Side chains at the interface of a minibinder and XerD

The target is XerD from Pseudomonadota, a tyrosine recombinase that resolves bacterial chromosome dimers. Its site comprises several helices and a connecting loop, forming a largely nonpolar surface bordered by basic and polar side chains.

Target sequence: MQALDESSNPHVKLITKVALATGGRWGECEGLKTQQVRAGRVQFAQTKSKKTRAVPISQELADAIEAHATTRPKDTDRLFDSSYGAFLKALERAGLPLPEGQASHVLRHTFASHFMINGGNILTLQRVLGHASLTMTMRYAHLAPDHMQEVLALNPLANPGRKSVGSSKKKAPNQKS

Starting minibinder, 79 residues: MDIFEKFYKKARELFDKAKAKGLTSAEAVQEARKEFQKKYLPEFVAKLRSLSGSDDKDEMKEIIVISFAAYLLLLLLDD

Here is the predicted structure of the unmutated complex.
């Protein structure tokens, strides 16, 4: 029988990092098996829909997961022990209570919001979150920055030598080009 | 600089400030959260609204509060 409080900090830490890095729901991340994390990717297991997805992760996170995996008992292929209760207790101790069941929504919502506000592609977000239809993902679409100025750079008449630079801003032209 | 990078930097700054006072990590998270909400939340709400396609103030506030809490949680778990 696993003691929730005594063994869960390394599990909670990594599960939280995986959820924030990939948009995975808590249960998907907690349930990861060692073979689901390889080649710099996390592969989330199929549901009844048989939908699978592989989300790239940083080398730093991949290394941390690999190191953690070497500590696992030989009679399981699970990366993590069940840790949701310990996660909730950590939030409570820190004064950061989340409603029960909201941790998957909160961490995943943080990922999706961050992704879109930083200019991420909505179709990529759909694939990362594993949404069966774009309608499910469209709740985040309104967070996207205004991309209308891209028309100046991405049209067939754009000067191939023109450069977009972050530190040396180009003003919108008053004329058509 | 990425606005969420600014969130993380502020979370780290306030957490480290509280730790320098001798607070435990859990106390430091609570102190950092309170100080952020009291002193910096309106600034970050305004900035996020100016960058996003949404001008829903309550939604932007929720995103910021939750993101800040997630960063503080990571700081707690790393300590």
């Amino acid at each position: 029988m696993q003691a929730l409080d005594e063994s869960s900090n390394p599990h909670v830490k990594l599960i939280t990092k995986v959820a924030l890095a990939t948009g995975g729901r808590w249960g998907e991340c907690e349930g990861l098996k060692t073979q689901q994390v390889r080649a710099g990717r996390v592969q989330f297991a199929q549901t009844k829909s048989k939908k699978t997805r592989a989300v790239p992760i940083s080398q730093e996170l991949a290394d941390a997961i690999e190191a953690h995996a070497t500590t696992r008992p030989k009679d399981t292929d699970r990366l993590f022990d069940s840790s949701y209760g310990a996660f909730l207790k950590a939030l409570e101790r820190a004064g950061l209570p989340l409603p029960e069941g909201q941790a998957s929504h909160v961490l995943r919502h943080t990922f999706a919001s961050h992704f879109m506000i930083n200019g991420g592609n909505i179709l990529t977000l759909q694939r990362v979150l594993g949404h069966a239809s774009l309608t499910m993902t469209m709740r985040y679409a309104h967070l996207a920055p205004d991309h209308m100025q891209e028309v100046l750079a991405l049209n067939p008449l754009a000067n191939p030598g023109r450069k977009s630079v972050g530190s040396s801003k180009k003003k919108a032209p008053n004329q058509k080009s | 600089m990425d606005i969420f990078e600014k969130f993380y930097k502020k979370a780290r700054e306030l957490f480290d400030k509280a730790k320098a006072k001798g607070l435990t990590s859990a106390e430091a998270v609570q102190e950092a959260r309170k100080e952020f909400q009291k002193k910096y939340l309106p600034e970050f709400v305004a900035k996020l609204r100016s960058l996003s396609g949404s001008d829903d103030k309550d939604e932007m506030k929720e995103i910021i509060v939750i993101s800040f809490a997630a960063y503080l949680l990571l700081l707690l778990l790393d300590d």

The structures here are computed, and every effect on binding is a prediction drawn from them rather than a measurement. Each variant is made from, and compared with, the best design so far, called the template. Substitutions are always in the binder, and target residues are identified as such.

What follows from p.Leu51Ile/p.Glu59Ala/p.Leu76Glu? Binder Glu59 rests against target His142 and hydrogen bonds to it, while Leu51 grazes target Pro145 and Leu76 grazes target Ala90 and Ala94.

Predicted binding is reduced. Glu76 forms a salt bridge with target Arg93, but the pose shifts, Ala59 scarcely reaches target His142, and Ser54 loses its backbone bond to that histidine. The new charge pair probably cannot repay these losses.

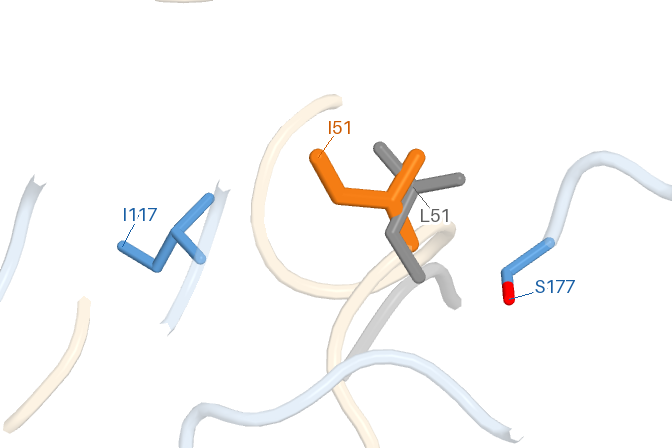
The p.Leu51Ile substitution, with the old side chain gray, the new one orange, and target Ile117 and Ser177 blue. The close-ups each come from a single predicted structure, whose polar contacts are dashed; only those that persist from model to model count as bonds in the text.

How does p.Asp2Asn/p.Leu73His/p.Asp78Glu fare? In binder helix 3, Leu73 lies against target Phe87 and Leu91, and Asp78 pairs with target Lys13 and Lys17. Asp2 only brushes target Asn118.

The predicted loss is large. No reliable bound arrangement emerges, so new contacts cannot be read. A polar histidine on a hydrophobic patch is a plausible cause, though it is not tested alone.

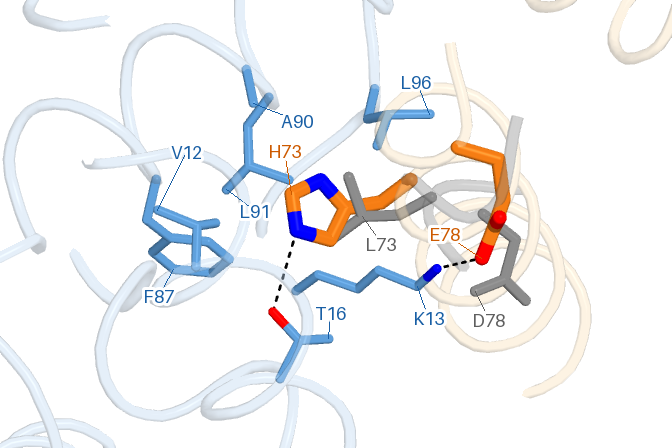
The p.Leu73His/p.Asp78Glu pair with target Lys13, Phe87 and Leu91.

What is the effect of p.Gly53Ala/p.Ser67Pro? Gly53, in a binder loop, shares a backbone hydrogen bond with target Ala144, and Ser67 lightly touches target Thr110.

The variant ranks worse. The backbone of Ala53 bonds to target His142 instead, and Pro67 presses against target Thr110. Proline lacks the amide hydrogen that a helix uses, so strain in helix 3 may outweigh the closer contact.

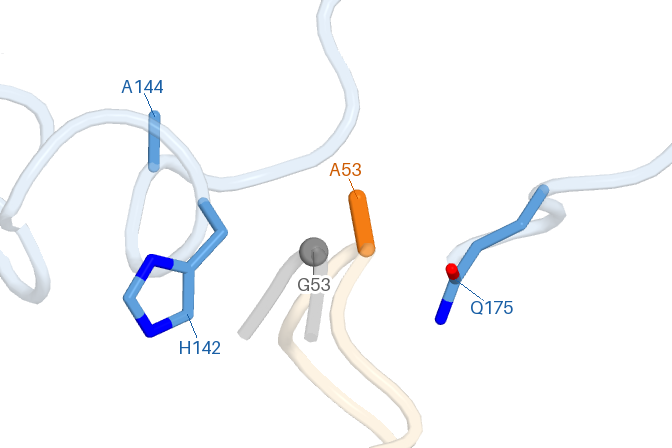
The p.Gly53Ala substitution with target His142 and Ala144.

Does p.Phe4Leu/p.Arg33Gln/p.Leu74Val help or hurt? Phe4 in helix 1 covers target His114, Ile117 and Asn118. Arg33 bonds to the backbone of target Gly95, and Leu74 meets target Lys17 and Leu20.

It is expected to hurt greatly. Leu4 keeps only target His114, Gln33 trades the hydrogen bond for contact with target Pro97, and Val74 no longer reaches target Leu20. All three side chains are smaller, suggesting that too much surface goes uncovered.

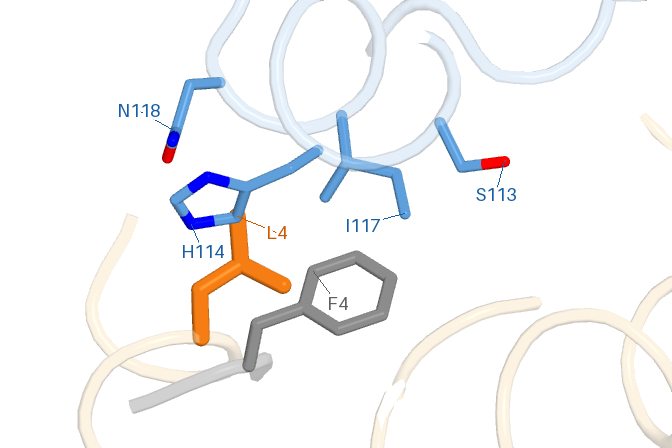
The p.Phe4Leu substitution with target His114, Ile117 and Asn118.

What happens with p.Ser52Thr/p.Leu76Tyr? Ser52, at the end of helix 2, touches target Leu143, while Leu76 in helix 3 hardly reaches target Ala90 and Ala94.

Predicted binding is improved, and this variant becomes the template. Thr52 keeps the same partner and Tyr76 settles on target Ala94, although binder Gly53 and Ser54 lose their backbone bonds to the target. Small alanines leave room for a broad ring, which may explain the gain, but threonine could also contribute.

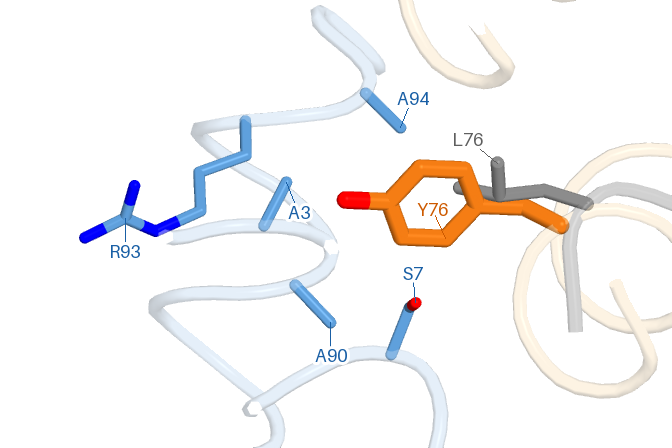
The p.Leu76Tyr substitution with target Ala90, Arg93 and Ala94.

Where does p.Val29Lys/p.Ile63Phe rank? Val29 in helix 2 contacts target Ala94 and Leu96, and Ile63 in helix 3 contacts target Ser113 and Leu143.

It ranks far worse, and the binder cannot be placed with confidence. Lysine brings charge to a nonpolar contact, and phenylalanine may crowd a space that fits isoleucine. Either could be responsible.

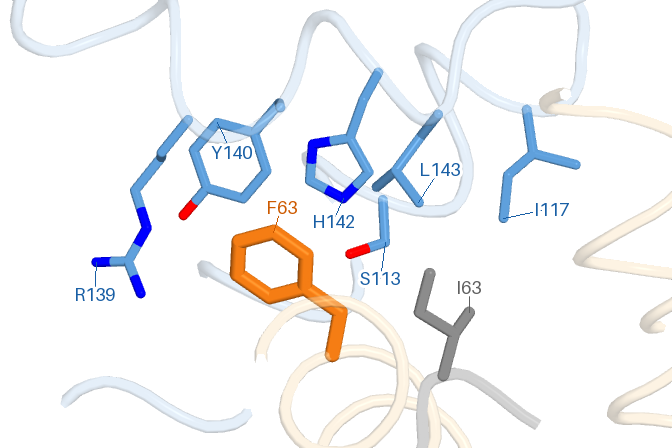
The p.Ile63Phe substitution with target Ser113, Ile117 and Leu143.

What does p.Ser67Thr/p.Leu77Tyr do? Ser67 skims target Thr110, while Leu77, near the end of helix 3, nestles among target Val12, Lys13 and Thr16.

The result is a predicted loss. Thr67 remains a marginal contact, and Tyr77 retains target Val12 and Lys13 but exchanges target Thr16 for Ala90. The ring may fit less neatly than leucine, or the branched threonine may suit the helix poorly.

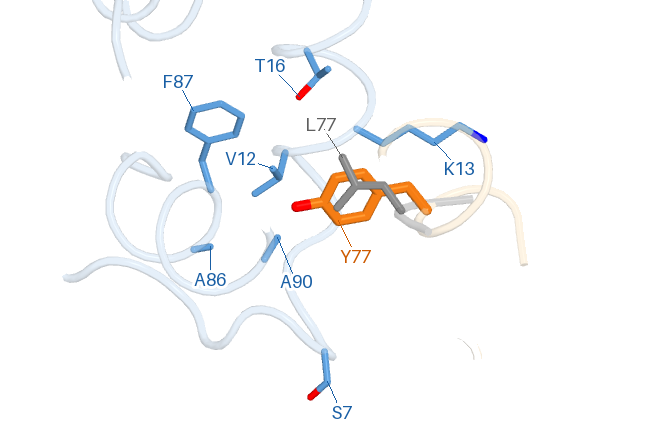
The p.Leu77Tyr substitution with target Val12, Lys13, Thr16 and Ala90.

How does p.Ala26Leu/p.Leu74Tyr compare with the template? Ala26 sits at the fringe of target Arg93 and Ala94, and Leu74 here contacts target Thr16, Lys17 and Leu20.

It is expected to be a much weaker binder. Leu26 closes in on both its neighbours, but Tyr74 holds only target Lys17. As with valine, contact with target Leu20 disappears, suggesting that shape matters more than bulk at binder position 74.

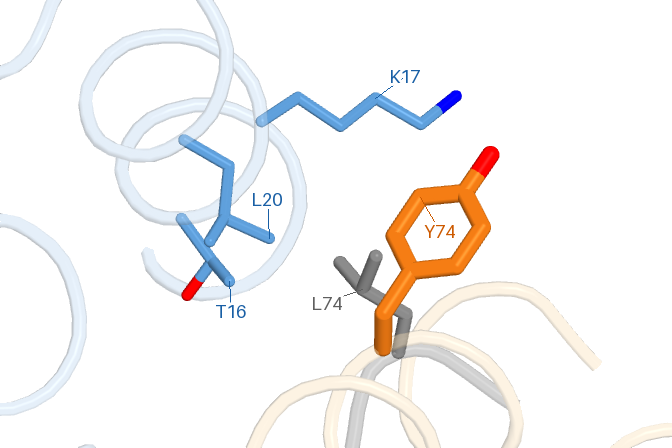
The p.Leu74Tyr substitution with target Thr16, Lys17 and Leu20.

What comes of p.Leu74Ile/p.Leu77Ser? Together these leucines cover one face of a target helix, at its Val12, Lys13, Thr16, Lys17 and Leu20.

Predicted binding is sharply reduced. Ile74 retains only target Lys17, Ser77 retains only target Lys13, and binder Arg33 loses its bond to target Gly95. Isoleucine branches nearer the backbone than leucine, and serine is small and polar, so both probably weaken the hydrophobic fit.

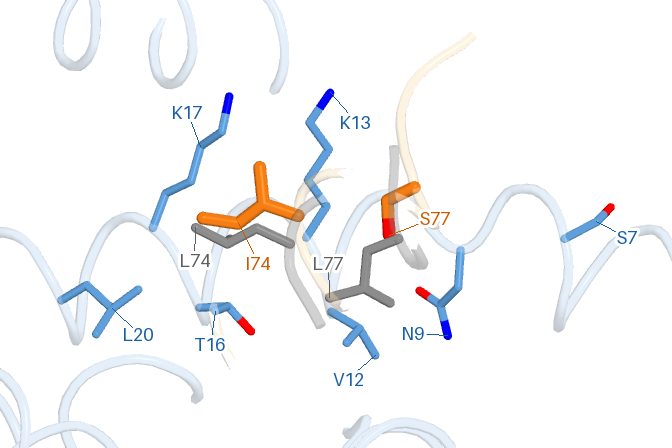
The p.Leu74Ile/p.Leu77Ser pair with target Val12, Lys13, Thr16, Lys17 and Leu20.

What is predicted for p.Lys57Tyr/p.Tyr76Lys? Both positions are in helix 3, where Lys57 has no lasting target contact and Tyr76 lies on target Ala94.

This pair is expected to hurt. Tyr57 finds no steady partner either, and Lys76 only grazes target Ala94. Loss of the ring is the likelier cause, since a flexible, charged chain covers a nonpolar surface poorly.

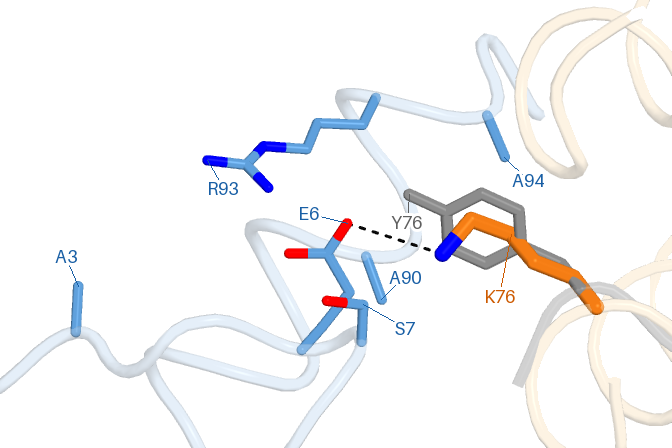
The p.Tyr76Lys substitution with target Ala90, Arg93 and Ala94.

How does the design respond to p.Val29Ser/p.Ala69Ile? Val29 rests on target Ala94 and Leu96, while Ala69 in helix 3 just reaches that same leucine.

There is a predicted gain, and both substitutions enter the template. Ser29 hydrogen bonds to the backbone of target Ala94, Ile69 engages target Leu96 and Leu98, and binder Leu72 also meets target Leu96. The changes may be complementary, with a small hydroxyl satisfying exposed backbone while a larger hydrophobic group covers the loop's leucines.

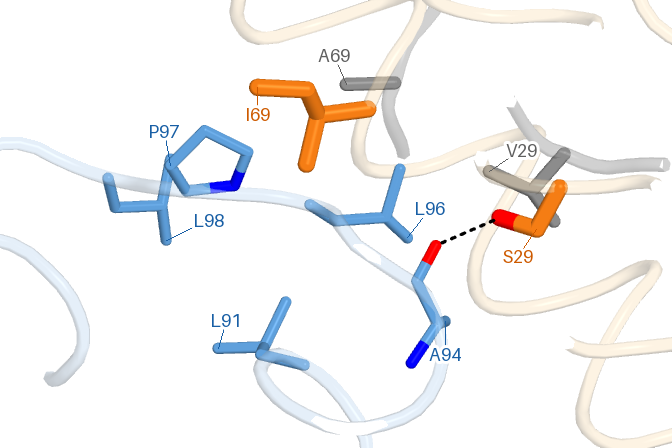
The p.Val29Ser/p.Ala69Ile pair with target Ala94, Leu96 and Leu98.

What about p.Asp2Ser/p.Ser29Ala/p.Leu51Lys? Asp2 now hydrogen bonds to target Asn118, Ser29 bonds to target Ala94, and Leu51 brushes target Ile117 and Pro145.

Predicted binding is essentially unchanged, and the template stays. Both hydrogen bonds vanish, but Ala29 still touches target Ala94, and Lys51 leans on target Ile117. Either those bonds are worth little, or the added contact offsets them.

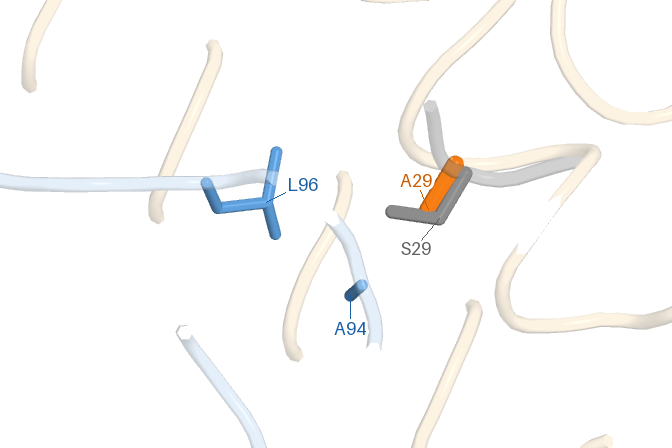
The p.Ser29Ala substitution with target Ala94 and Leu96.

Where does p.Phe4Asn/p.Arg33Ser leave the design? Phe4 contacts target His114 and Ile117, while Arg33 bonds to target Gly95 and lies along target Leu96 and Pro97.

It ranks about the same and is not carried forward. Ser33 has no steady partner, but Asn4 hydrogen bonds to target His114 and Asn118. Binder Ile3 and Phe7 take over the surface that Phe4 covered, which may compensate.

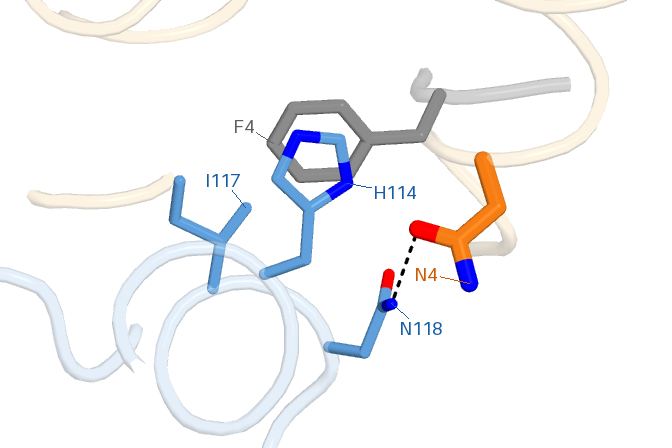
The p.Phe4Asn substitution with target His114, Ile117 and Asn118.

What results from p.Ala26Pro/p.Tyr76Leu? Ala26 in helix 2 lightly touches target Arg93 and Ala94, and Tyr76 now spans target Ala90 and Ala94.

A large predicted loss follows. Pro26 meets target Arg93, but Leu76 keeps only target Ala94, and binder Ile69 loses target Leu98. Reduced coverage of the alanines and a helix disturbed by proline are both plausible causes.

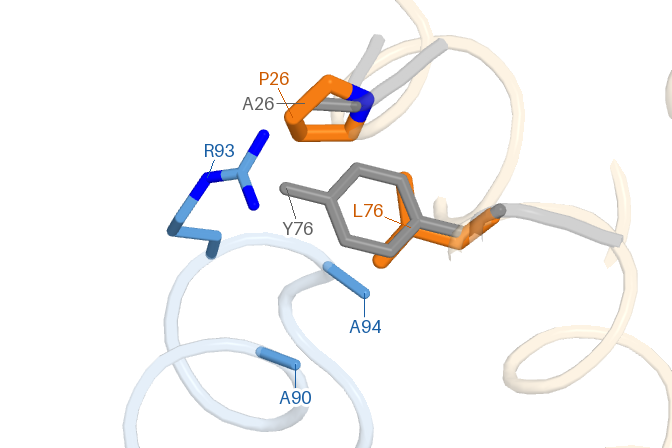
The p.Ala26Pro/p.Tyr76Leu pair with target Ala90, Arg93 and Ala94.

How does p.Phe4Leu/p.Leu74Phe/p.Leu77Ala rank? Phe4 sits on target His114 and Ile117, Leu74 on target Thr16, Lys17 and Leu20, and Leu77 on target Asn9, Val12 and Lys13.

It ranks far worse, with no dependable model of the complex to explain why. Earlier variants suggest that replacing the two helix 3 leucines is costly, although the substitution in helix 1 may add to the damage.

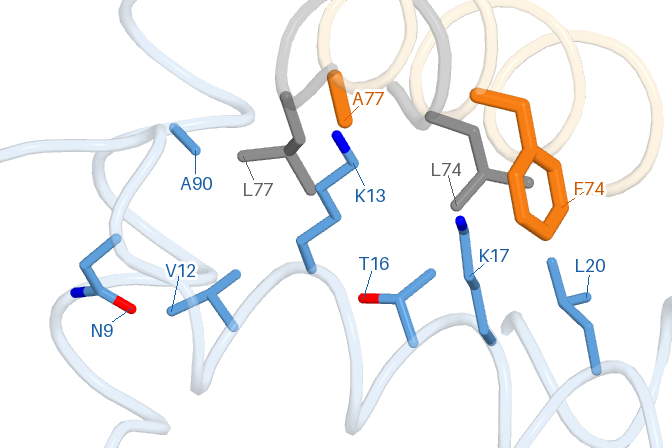
The p.Leu74Phe/p.Leu77Ala pair with target Val12, Lys13, Lys17 and Leu20.

Does p.Asp2His/p.Tyr76Glu alter predicted binding? Asp2 hydrogen bonds to target Asn118, and Tyr76 covers target Ala90 and Ala94.

Predicted binding is greatly reduced. His2 preserves its hydrogen bond, whereas Glu76 leaves the alanines for a salt bridge with target Arg93, and binder Ser29 and Gln30 lose their bonds to target Ala94. An exposed charge pair seems a poor replacement for the ring's nonpolar contact.

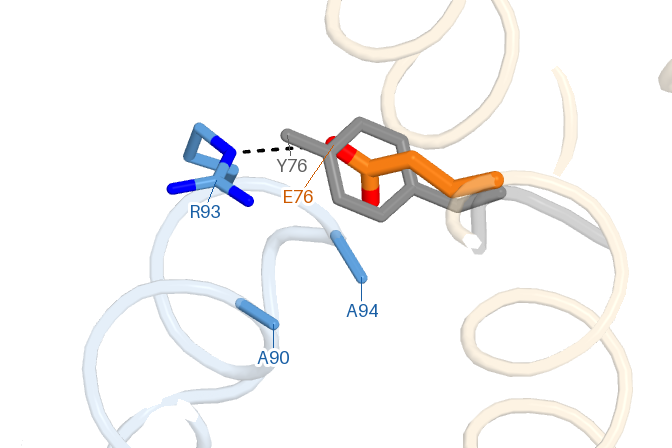
The p.Tyr76Glu substitution with target Ala90, Arg93 and Ala94.

What is the outcome of p.Lys17Glu/p.Leu51Phe/p.Ala70Val? The binder's own Lys17, in helix 1, has no steady target contact. Leu51 skims target Ile117 and Pro145, and Ala70 touches target Leu20.

The variant is expected to be a stronger binder and becomes the template. Phe51 and Thr52 both lie against target Ile117, Val70 bridges target Leu20 and Leu107, and Ser67 bonds to target His114. Fuller hydrophobic contact is the likely reason, though the substitutions cannot be separated, and Glu17, still without a partner, could act indirectly.

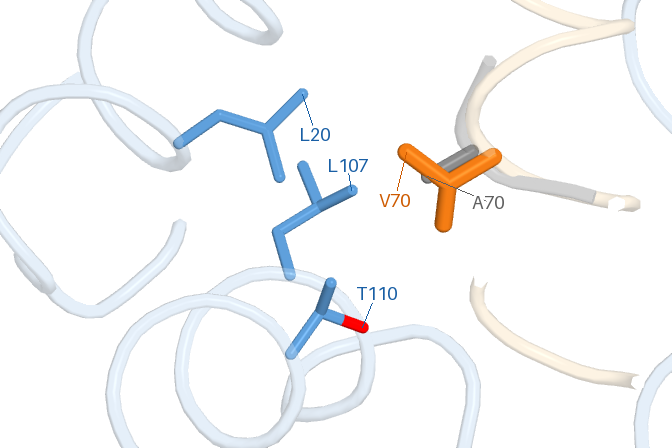
The p.Ala70Val substitution with target Leu20, Leu107 and Thr110.

How does p.Ala26Lys/p.Phe51Asn fare? Ala26 borders target Arg93 and Ala94, while Phe51 rests on target Ile117.

It ranks worse. Lys26 makes closer contact with both neighbours, but Asn51 leaves target Ile117 and only skirts target Pro145 and Asp146. Binder Leu74 also loses target Leu20, so diminished nonpolar contact probably outweighs the additions.

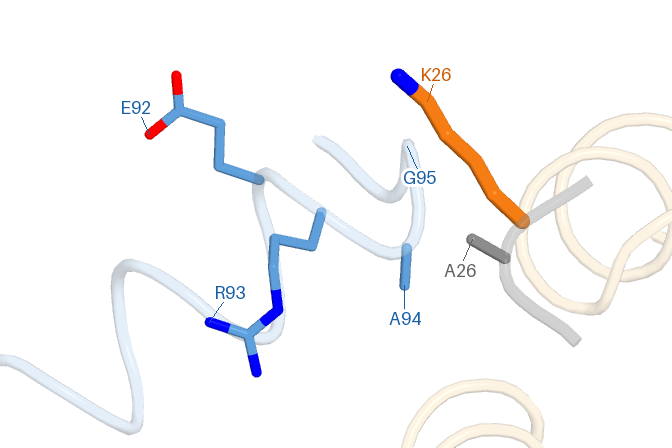
The p.Ala26Lys substitution with target Arg93, Ala94 and Gly95.

The best design overall carries p.Lys17Glu/p.Val29Ser/p.Leu51Phe/p.Ser52Thr/p.Ala69Ile/p.Ala70Val/p.Leu76Tyr. It ranks far better than the start, and its interface is predicted with confidence.

Its sequence: MDIFEKFYKKARELFDEAKAKGLTSAEASQEARKEFQKKYLPEFVAKLRSFTGSDDKDEMKEIIVISFIVYLLLLYLDD

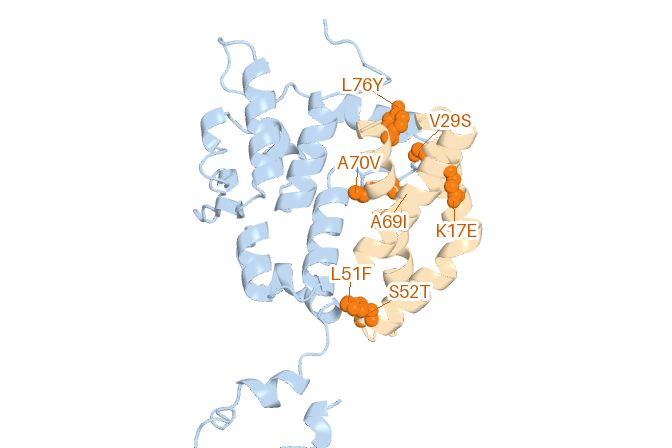
The whole final complex, with the target pale blue, the binder pale orange, and side chains that differ from the start as orange spheres.

The predictions favor a closely fitted hydrophobic face on binder helix 3. Ile69 covers target Leu96 and Leu98, Val70 reaches target Leu20 and Leu107, and Leu73 sits on target Phe87 and Leu91. Leucine is preferred at binder positions 74 and 77, along the target helix from Val12 to Leu20, and tyrosine at position 76, over target Ala90 and Ala94. Acidic residues flank this face, with Glu59 at target His142 and Asp78 at target Lys13 and Lys17.

Elsewhere, the predictions favor nonpolar side chains such as binder Leu48, Phe51 and Ile63 around target Ile117, and a small residue at binder position 29 when Ile69 is present. Binder Phe4 and Arg33 appear replaceable when other contacts compensate. Because substitutions always come in groups, these preferences are inferences, but the pattern argues against reshaping Leu74 or Leu77, trading Tyr76 for a charge, putting polar groups at the hydrophobic centre, or placing proline in the contacting helices.